Interviewer: The target is a DUF3077 domain-containing protein from Burkholderiales.

Target sequence: MGAHVSTMRPARDLLLQLPMLPTRPDFSVDYEAADAALLLALAESGETVMNTFQLGLSALGVILAHASPEVGSEIGSDTIEALGWFMAETADIAAALLVLTRACRHYTADYAPANVEPASHPKF

Starting minibinder sequence: SESIMGMLGRAIKTITQLEQDFASGNMDKAMRRARRYIARLKRQNDPEQEGLLAYFERVLKKAEDA

Predicted structure:
């Protein structure tokens, strides 16, 4: 088992932590009112999931690029279709996570966790 | 049942879509989308989505009261 010590469940953490975000009446997330530690945790978890997706998509792409025509005919069209949908959905989720993580990082960019006066906030 | 990744993806996309609906001035569309997603969450009745259900019910109530 060795060096694999990732016990984090970043997708599950995101699912459980998203509901902790404060909201405005216009359905938008109130990132300015959100706890900075929550935003940083969301960003870290989202970036971890995005990185995992990118590595997986890259690996799948390399496999497909080196596959012979004989392998393609053996897999069958149902399997190719399933792979196509998996890759599309994975990329779509990664794109949505990018939006979330960018916002979380944007609203914590000026956060100084030590020796910072709470009433002093830069403009967004 | 839906995987954690599926639940997560749908939740994030729904948040984004609601914001876009409101930004385009279509509050009725946003309200219908929110109600539809809440109905889906209730139908699925998954303990891991209890927070999401509460979140969207809170969001919908704020919008209704505005």
């Amino acid at each position: 088992m060795g060096a694999h010590v990732s016990t984090m469940r970043p997708a599950r953490d995101l699912l459980l932590q998203l509901p902790m975000l404060p909201t405005r009446p216009d359905f938008s997330v109130d990132y300015e009112a959100a706890d900075a530690a929550l935003l940083l945790a969301l960003a870290e978890s989202g970036e971890t999931v995005m990185n995992t997706f990118q590595l997986g998509l890259s690996a799948l792409g390399v496999i497909l690029a080196h596959a012979s025509p004989e392998v393609g005919s053996e897999i069958g069209s149902d399997t190719i279709e399933a792979l196509g949908w998996f890759m599309a959905e994975t990329a779509d989720i990664a794109a949505a996570l990018l939006v979330l993580t960018r916002a979380c990082r944007h609203y914590t960019a000026d956060y100084a966790p030590a020796n910072v006066e709470p009433a002093s906030h830069p403009k967004f | 049942s839906e995987s954690i990744m599926g639940m997560l993806g749908r939740a994030i996309k729904t948040i984004t879509q609601l914001e876009q609906d409101f930004a385009s001035g279509n509050m009725d569309k946003a309200m219908r989308r929110a109600r539809r997603y809440i109905a889906r969450l209730k139908r699925q009745n998954d303990p891991e989505q209890e927070g999401l259900l509460a979140y969207f019910e809170r969001v919908l109530k704020k919008a209704e009261d505005a």

Designer: Every structure here is predicted, and each outcome is computed from those structures rather than measured.

Interviewer: What happens with G to P at position 51 of the binder?

Designer: It underperforms in silico, so the starting design remains the baseline. The glycine, in helix 3, only grazes target P19, whereas proline packs against it. That closer contact doesn't explain the loss, but proline lacks a backbone NH and may disturb the helix.

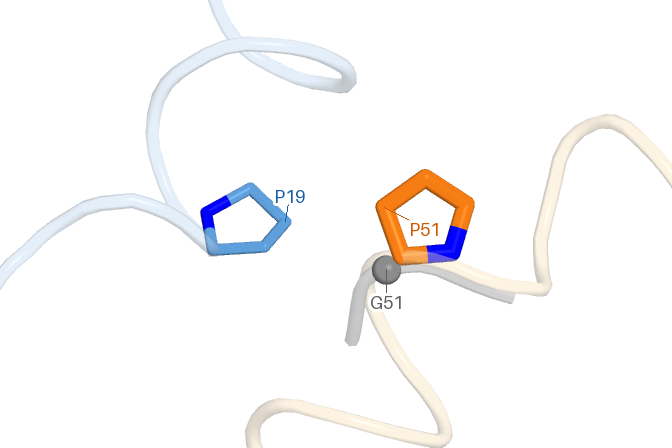
G to P at position 51 beside target P19, with the old side chain gray, the new one orange and target residues blue. Throughout, dashed lines are the polar contacts of just the one model drawn; some don't hold up in repeat predictions, and the text doesn't count them.

Interviewer: And I to Q at position 15, in helix 1?

Designer: That is predicted to be highly advantageous and becomes the baseline. Isoleucine only brushes target L18 and V29, while glutamine hydrogen-bonds to the backbone of target F27. Giving this loop a polar partner seems to outweigh the losses elsewhere: binder E19's bond to the target V29 backbone and binder K62's packing against target P25.

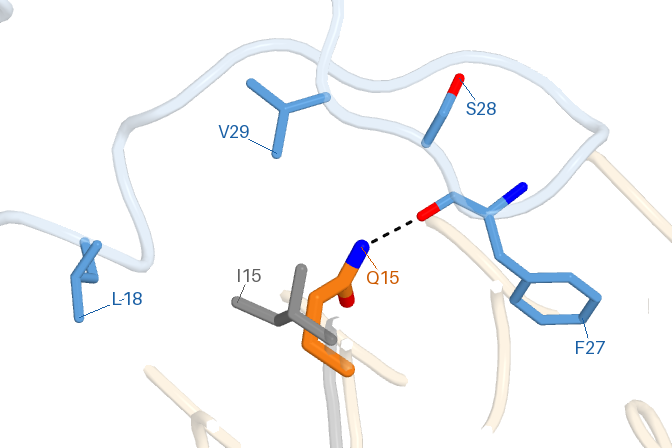
I to Q at position 15, with target L18, F27, S28 and V29.

Interviewer: How about L to N at position 52 with K to A at position 62?

Designer: The design underperforms badly in silico. In helix 3, leucine rests against target L15 and P19, but the polar asparagine hardly reaches P19. Alanine gives up lysine's hydrogen bond to the target T23 backbone and merely skims target P25. Either loss could be responsible.

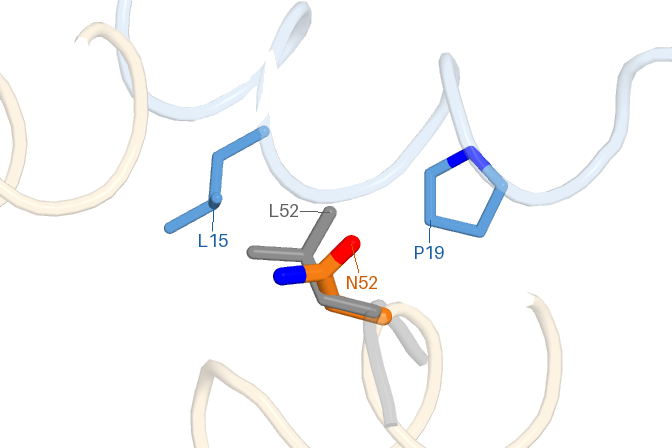
L to N at position 52, with target L15 and P19.

Interviewer: What does K to V at position 13 do?

Designer: It is predicted to be very damaging. This helix 1 lysine has only glancing contact with target E89, and valine has just as little with target D92, so contacts explain little. Perhaps a positive charge suits those acidic neighbours, or valine supports the helix less well.

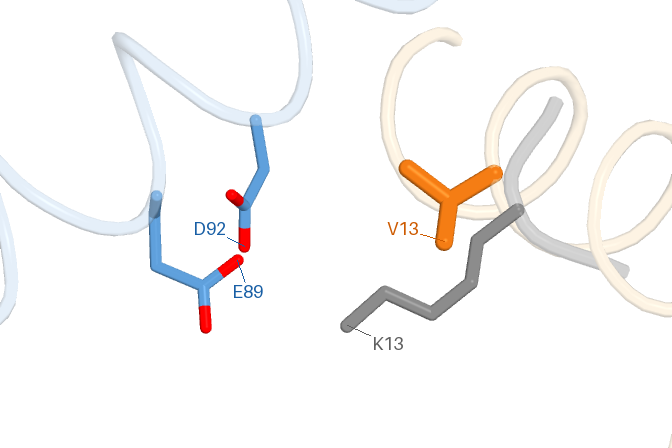
K to V at position 13, near target E89 and D92.

Interviewer: Take L to R at position 8 together with Y to F at position 55.

Designer: In silico, the pair greatly underperforms the baseline. Binder L8 normally sits against target A11 and L14, and binder Y55 against target P19 and T23, but the variant cannot be placed reliably. A charge in a hydrophobic patch and a missing hydroxyl are both plausible causes.

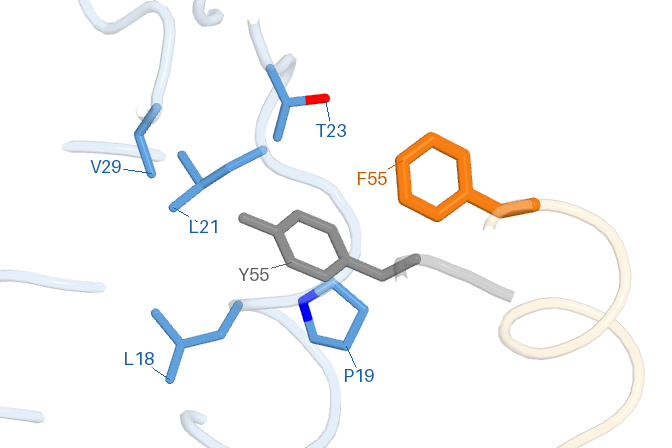
Y to F at position 55, overlaid on the baseline pose, with target L18, P19, L21, T23 and V29.

Interviewer: What about I to P at position 4 and A to F at position 63?

Designer: Together they are predicted to be severely damaging, leaving the binding mode uncertain. In the baseline, I4 in helix 1 meets target A11, R12 and L15, and A63 in helix 3 meets target F27. Proline might distort its helix, or phenylalanine might crowd the target's ring.

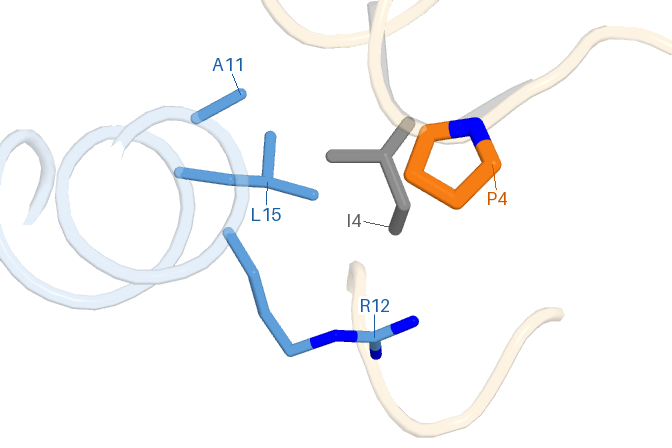
I to P at position 4, with target A11, R12 and L15.

Interviewer: And F to A at position 22 with V to A at position 59?

Designer: This design outperforms the baseline in silico, and both substitutions carry forward. The alanines keep the old partners: target D26 for position 22, and target T23 and F27 for position 59. Binder A34 also gains contact with target F27, and binder Y55 with target L21. Smaller side chains may let the loop settle closer, though neither substitution can be credited alone.

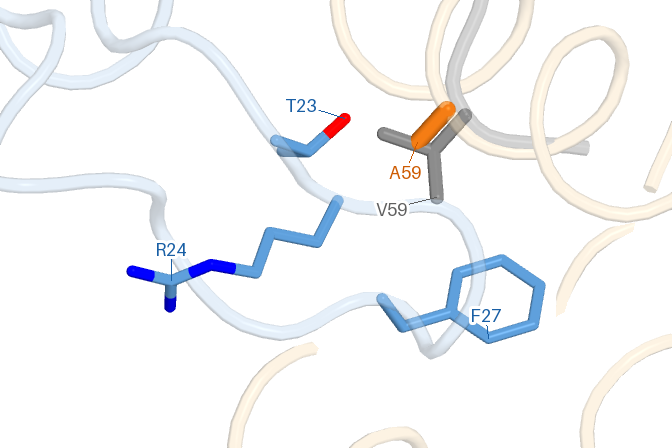
V to A at position 59, with target T23, R24 and F27.

Interviewer: How does Y to M at position 55 fare?

Designer: It underperforms by a wide margin in silico. Tyrosine spans target P19, L21 and T23, where a helix gives way to a loop, and with methionine no dependable arrangement emerges. A flexible chain probably cannot replace the flat ring and its polar tip.

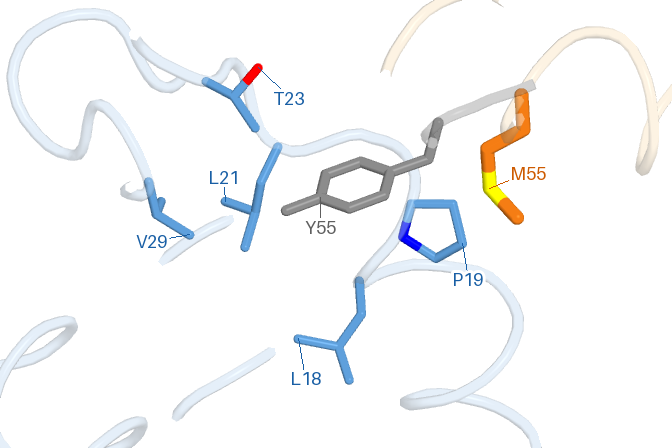
Y to M at position 55, overlaid on the baseline pose, with target L18, P19, L21, T23 and V29.

Interviewer: What comes of D to E at position 21 plus M to K at position 31?

Designer: They are predicted to be tolerated, with no real change, so the baseline stays. Neither acid at position 21 has lasting contact with the target. In helix 2, lysine lies against target F27 as methionine does, presumably using its hydrocarbon stem. Binder Y55 loses contact with target L21 at no evident net cost.

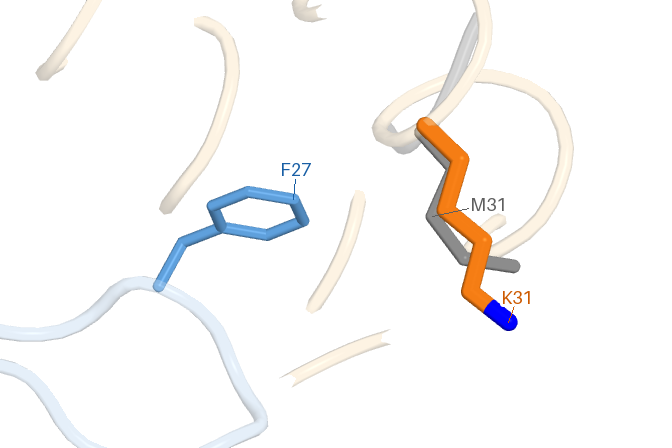
M to K at position 31, beside target F27.

Interviewer: Consider E to W at position 19 and L to M at position 60.

Designer: That combination is predicted to be strongly damaging, and its placement is unreliable. Binder E19 leans on target S28 in the baseline, while binder L60 only just reaches target F27. Tryptophan may be too bulky beside the loop, but the methionine could contribute too.

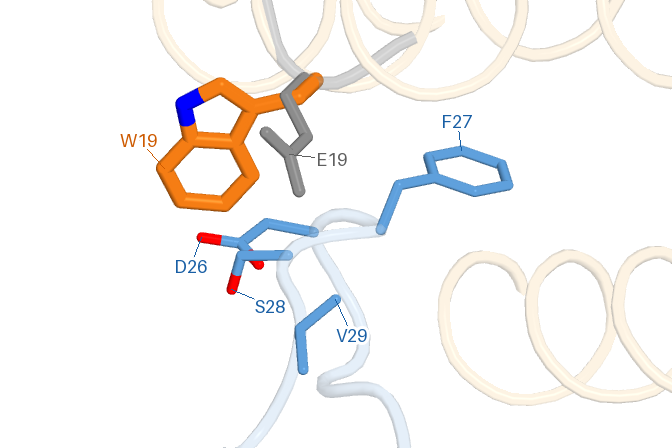
E to W at position 19, overlaid on the baseline pose, with target D26 through V29.

Interviewer: What about I to L at position 12 with R to L at position 58?

Designer: The pair is predicted to be advantageous and joins the baseline. Isoleucine 12 has only faint contact with target L18, A96 and L97, whereas leucine nestles against them, and binder M5 gains contact with target A11. Position 58 loses its hydrogen bond to the target P19 backbone and no longer steadily engages the target. Better hydrophobic fit may drive the gain, but the two effects aren't separated.

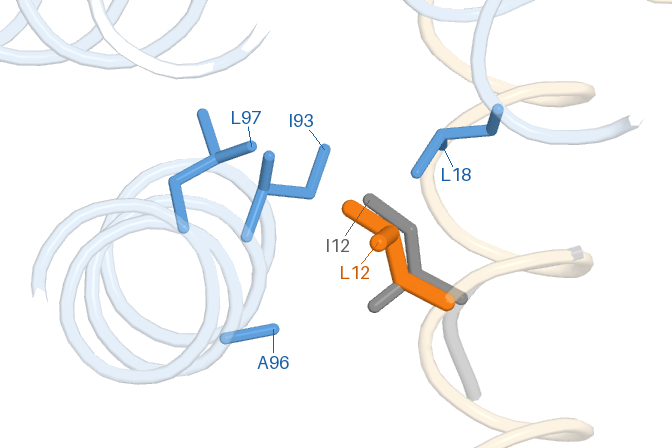
I to L at position 12, with target L18, I93, A96 and L97.

Interviewer: And Q to Y at position 15 alongside G to F at position 51?

Designer: The design underperforms heavily in silico, with no convincing complex. It replaces the glutamine that bonds to the target F27 backbone and puts a ring where glycine grazes target P19. Either large aromatic might be hard to accommodate.

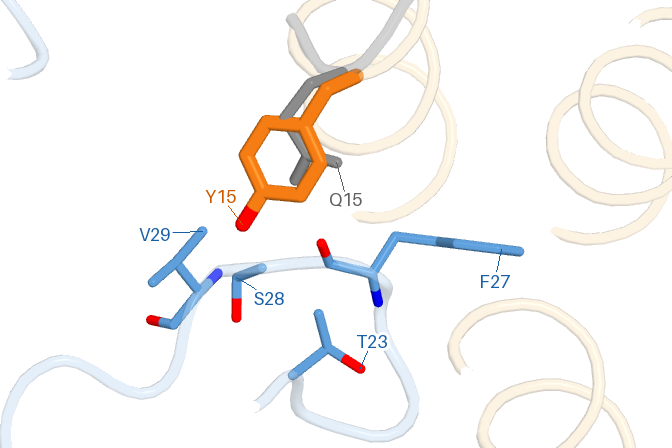
Q to Y at position 15, overlaid on the baseline pose, with target T23, F27, S28 and V29.

Interviewer: How do G to A at position 6 and L to S at position 18 do?

Designer: These helix 1 substitutions are predicted to be very damaging together, and the new contacts are uncertain. Binder G6 has no regular target partner, but binder L18 lies against target F27. Losing that hydrophobic support is the likelier cause, though it isn't isolated.

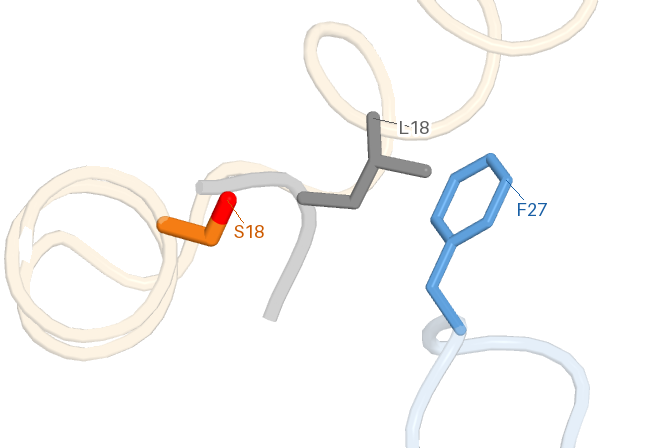
L to S at binder position 18, overlaid on the baseline pose, with target F27.

Interviewer: What happens with L to A at position 52 and K to L at position 62?

Designer: In silico it underperforms sharply and finds no trustworthy position on the target. Alanine is probably too short to cover target L15 and P19 as leucine does, and a leucine side chain cannot make lysine's hydrogen bond to the target T23 backbone. Again these positions change together, so their shares are unknown.

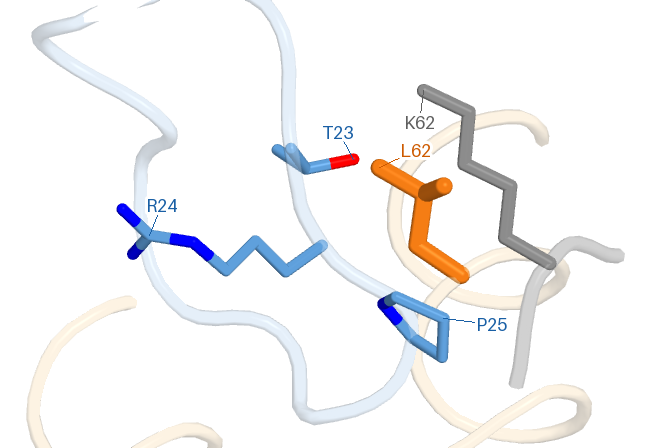
K to L at position 62, overlaid on the baseline pose, with target T23, R24 and P25.

Interviewer: In helix 2, what about M to A at position 27 with A to E at position 34?

Designer: The predicted effect is severely damaging. Methionine covers target D26 and F27, and alanine loses those contacts. Glutamate 34 still meets target F27, but brings a charge that probably suits the ring poorly. Binder A59 also loses target T23 and F27, although binder L8 picks up target L15.

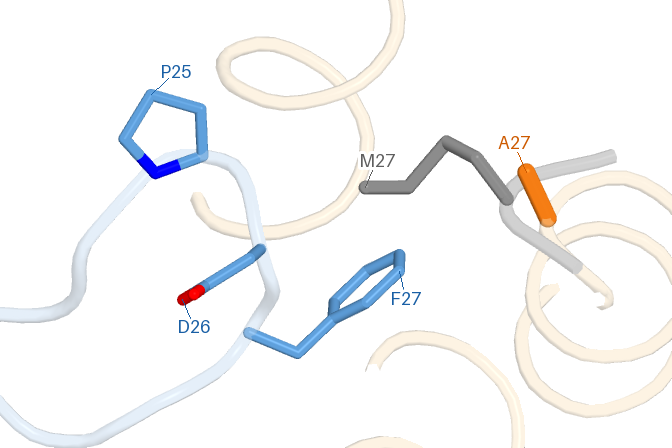
M to A at binder position 27, with target P25, D26 and F27.

Interviewer: And E to L at position 19?

Designer: That substitution alone greatly underperforms in silico, leaving the complex ill defined. In the current baseline, glutamate rests on target S28 and once more hydrogen-bonds to the target V29 backbone. Leucine's side chain cannot form such a bond, which suggests that polarity matters here.

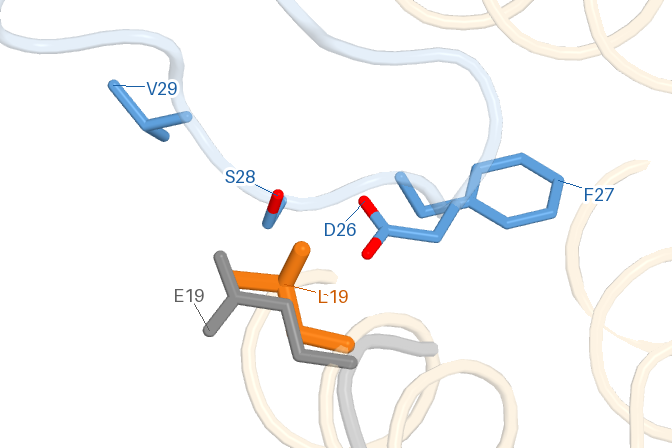
E to L at position 19, overlaid on the baseline pose, with target D26 through V29.

Interviewer: What of L to F at position 18 with E to K at position 19?

Designer: They are predicted to be highly damaging, with no clear binding geometry. Phenylalanine may fit against target F27 less well than leucine. Lysine is polar, but longer than glutamate and opposite in charge, so it may not reproduce the contacts with target S28 and V29.

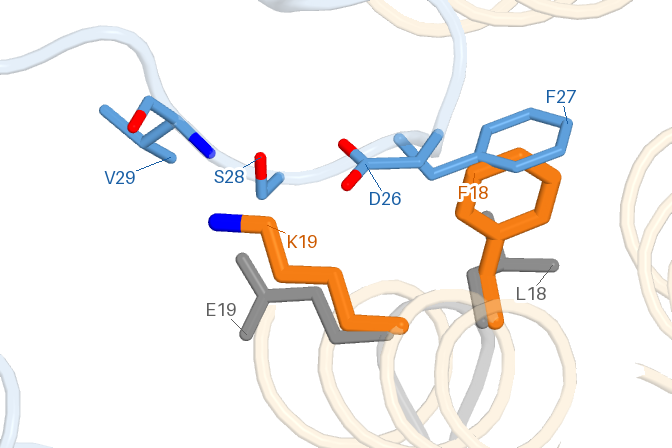
L to F at position 18 and E to K at position 19, overlaid on the baseline pose, with target D26 through V29.

Interviewer: How about E to Q at position 19 and A to I at position 22?

Designer: This design is predicted to be tolerated, about level with the baseline, and isn't carried forward. Glutamine keeps contact with target S28 and bonds to the backbone of target F27 instead of V29, so a similarly shaped polar group seems to serve. Isoleucine meets target D26 as alanine does, while binder L12 loses target L18.

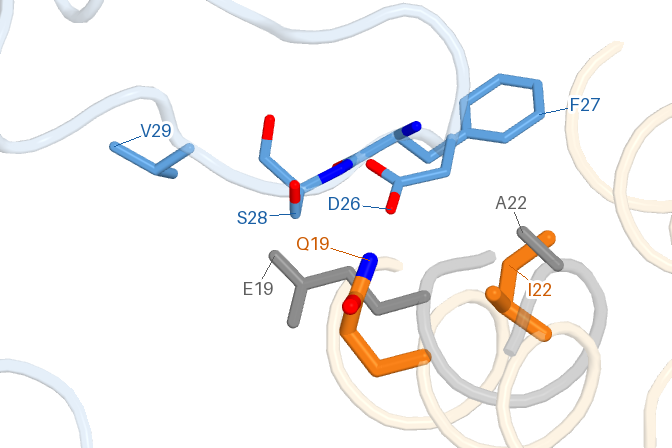
E to Q at position 19 and A to I at position 22, with target D26 through V29.

Interviewer: What does Y to F at position 55 do by itself?

Designer: It underperforms drastically in silico. Tyrosine lies across target P19, L21 and T23, and removing just its hydroxyl leaves the binder without a reliable placement. The hydroxyl therefore appears important, though the modelled contacts show no hydrogen bond to explain why.

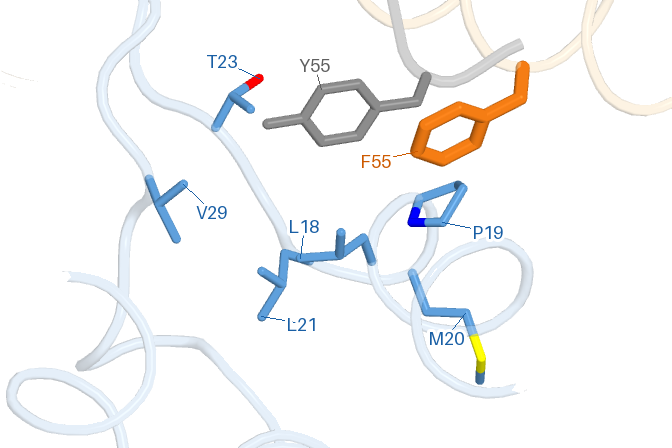
Y to F at position 55, overlaid on the baseline pose, with target L18 through L21, T23 and V29.

Interviewer: Which design comes out best overall?

Designer: The one combining I to L at position 12, I to Q at position 15, F to A at position 22, R to L at position 58 and V to A at position 59. It far outperforms the start in silico, with a confidently predicted interface.

Its sequence is: SESIMGMLGRALKTQTQLEQDAASGNMDKAMRRARRYIARLKRQNDPEQEGLLAYFELALKKAEDA

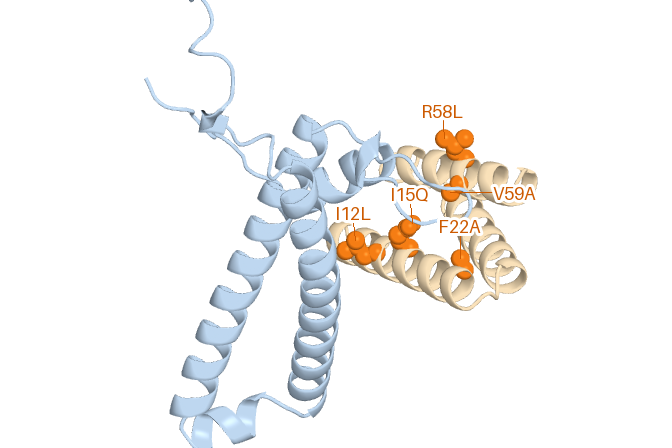
The whole final complex, with the target pale blue, the binder pale orange and side chains that differ from the start as orange spheres.

Interviewer: So what does this target want from a binder?

Designer: The predictions favor hydrophobic side chains against its helices, supplied by binder I4, M5, M7, L8, L12 and L52, with binder E48 forming a salt bridge to target R12. Around target F27, they favor a pocket of binder L18, M27 and M31, lined by alanines at 30, 34, 59 and 63.

Along the target's loop backbone, they favor hydrogen-bonding partners on the binder: glutamine at 15, glutamate or glutamine at 19, and possibly lysine at 62. Single substitutions also support keeping binder Y55 and K13, while positions 21, 22 and 31 look more permissive.

They disfavor proline at 51, leucine at 19, valine at 13, and methionine or even phenylalanine at 55. Less certainly, since those substitutions come in pairs, they argue against shortening the hydrophobic side chains at binder positions 18, 27 and 52, adding charge at 8 or 34, or placing large aromatics at 15, 19 or 63.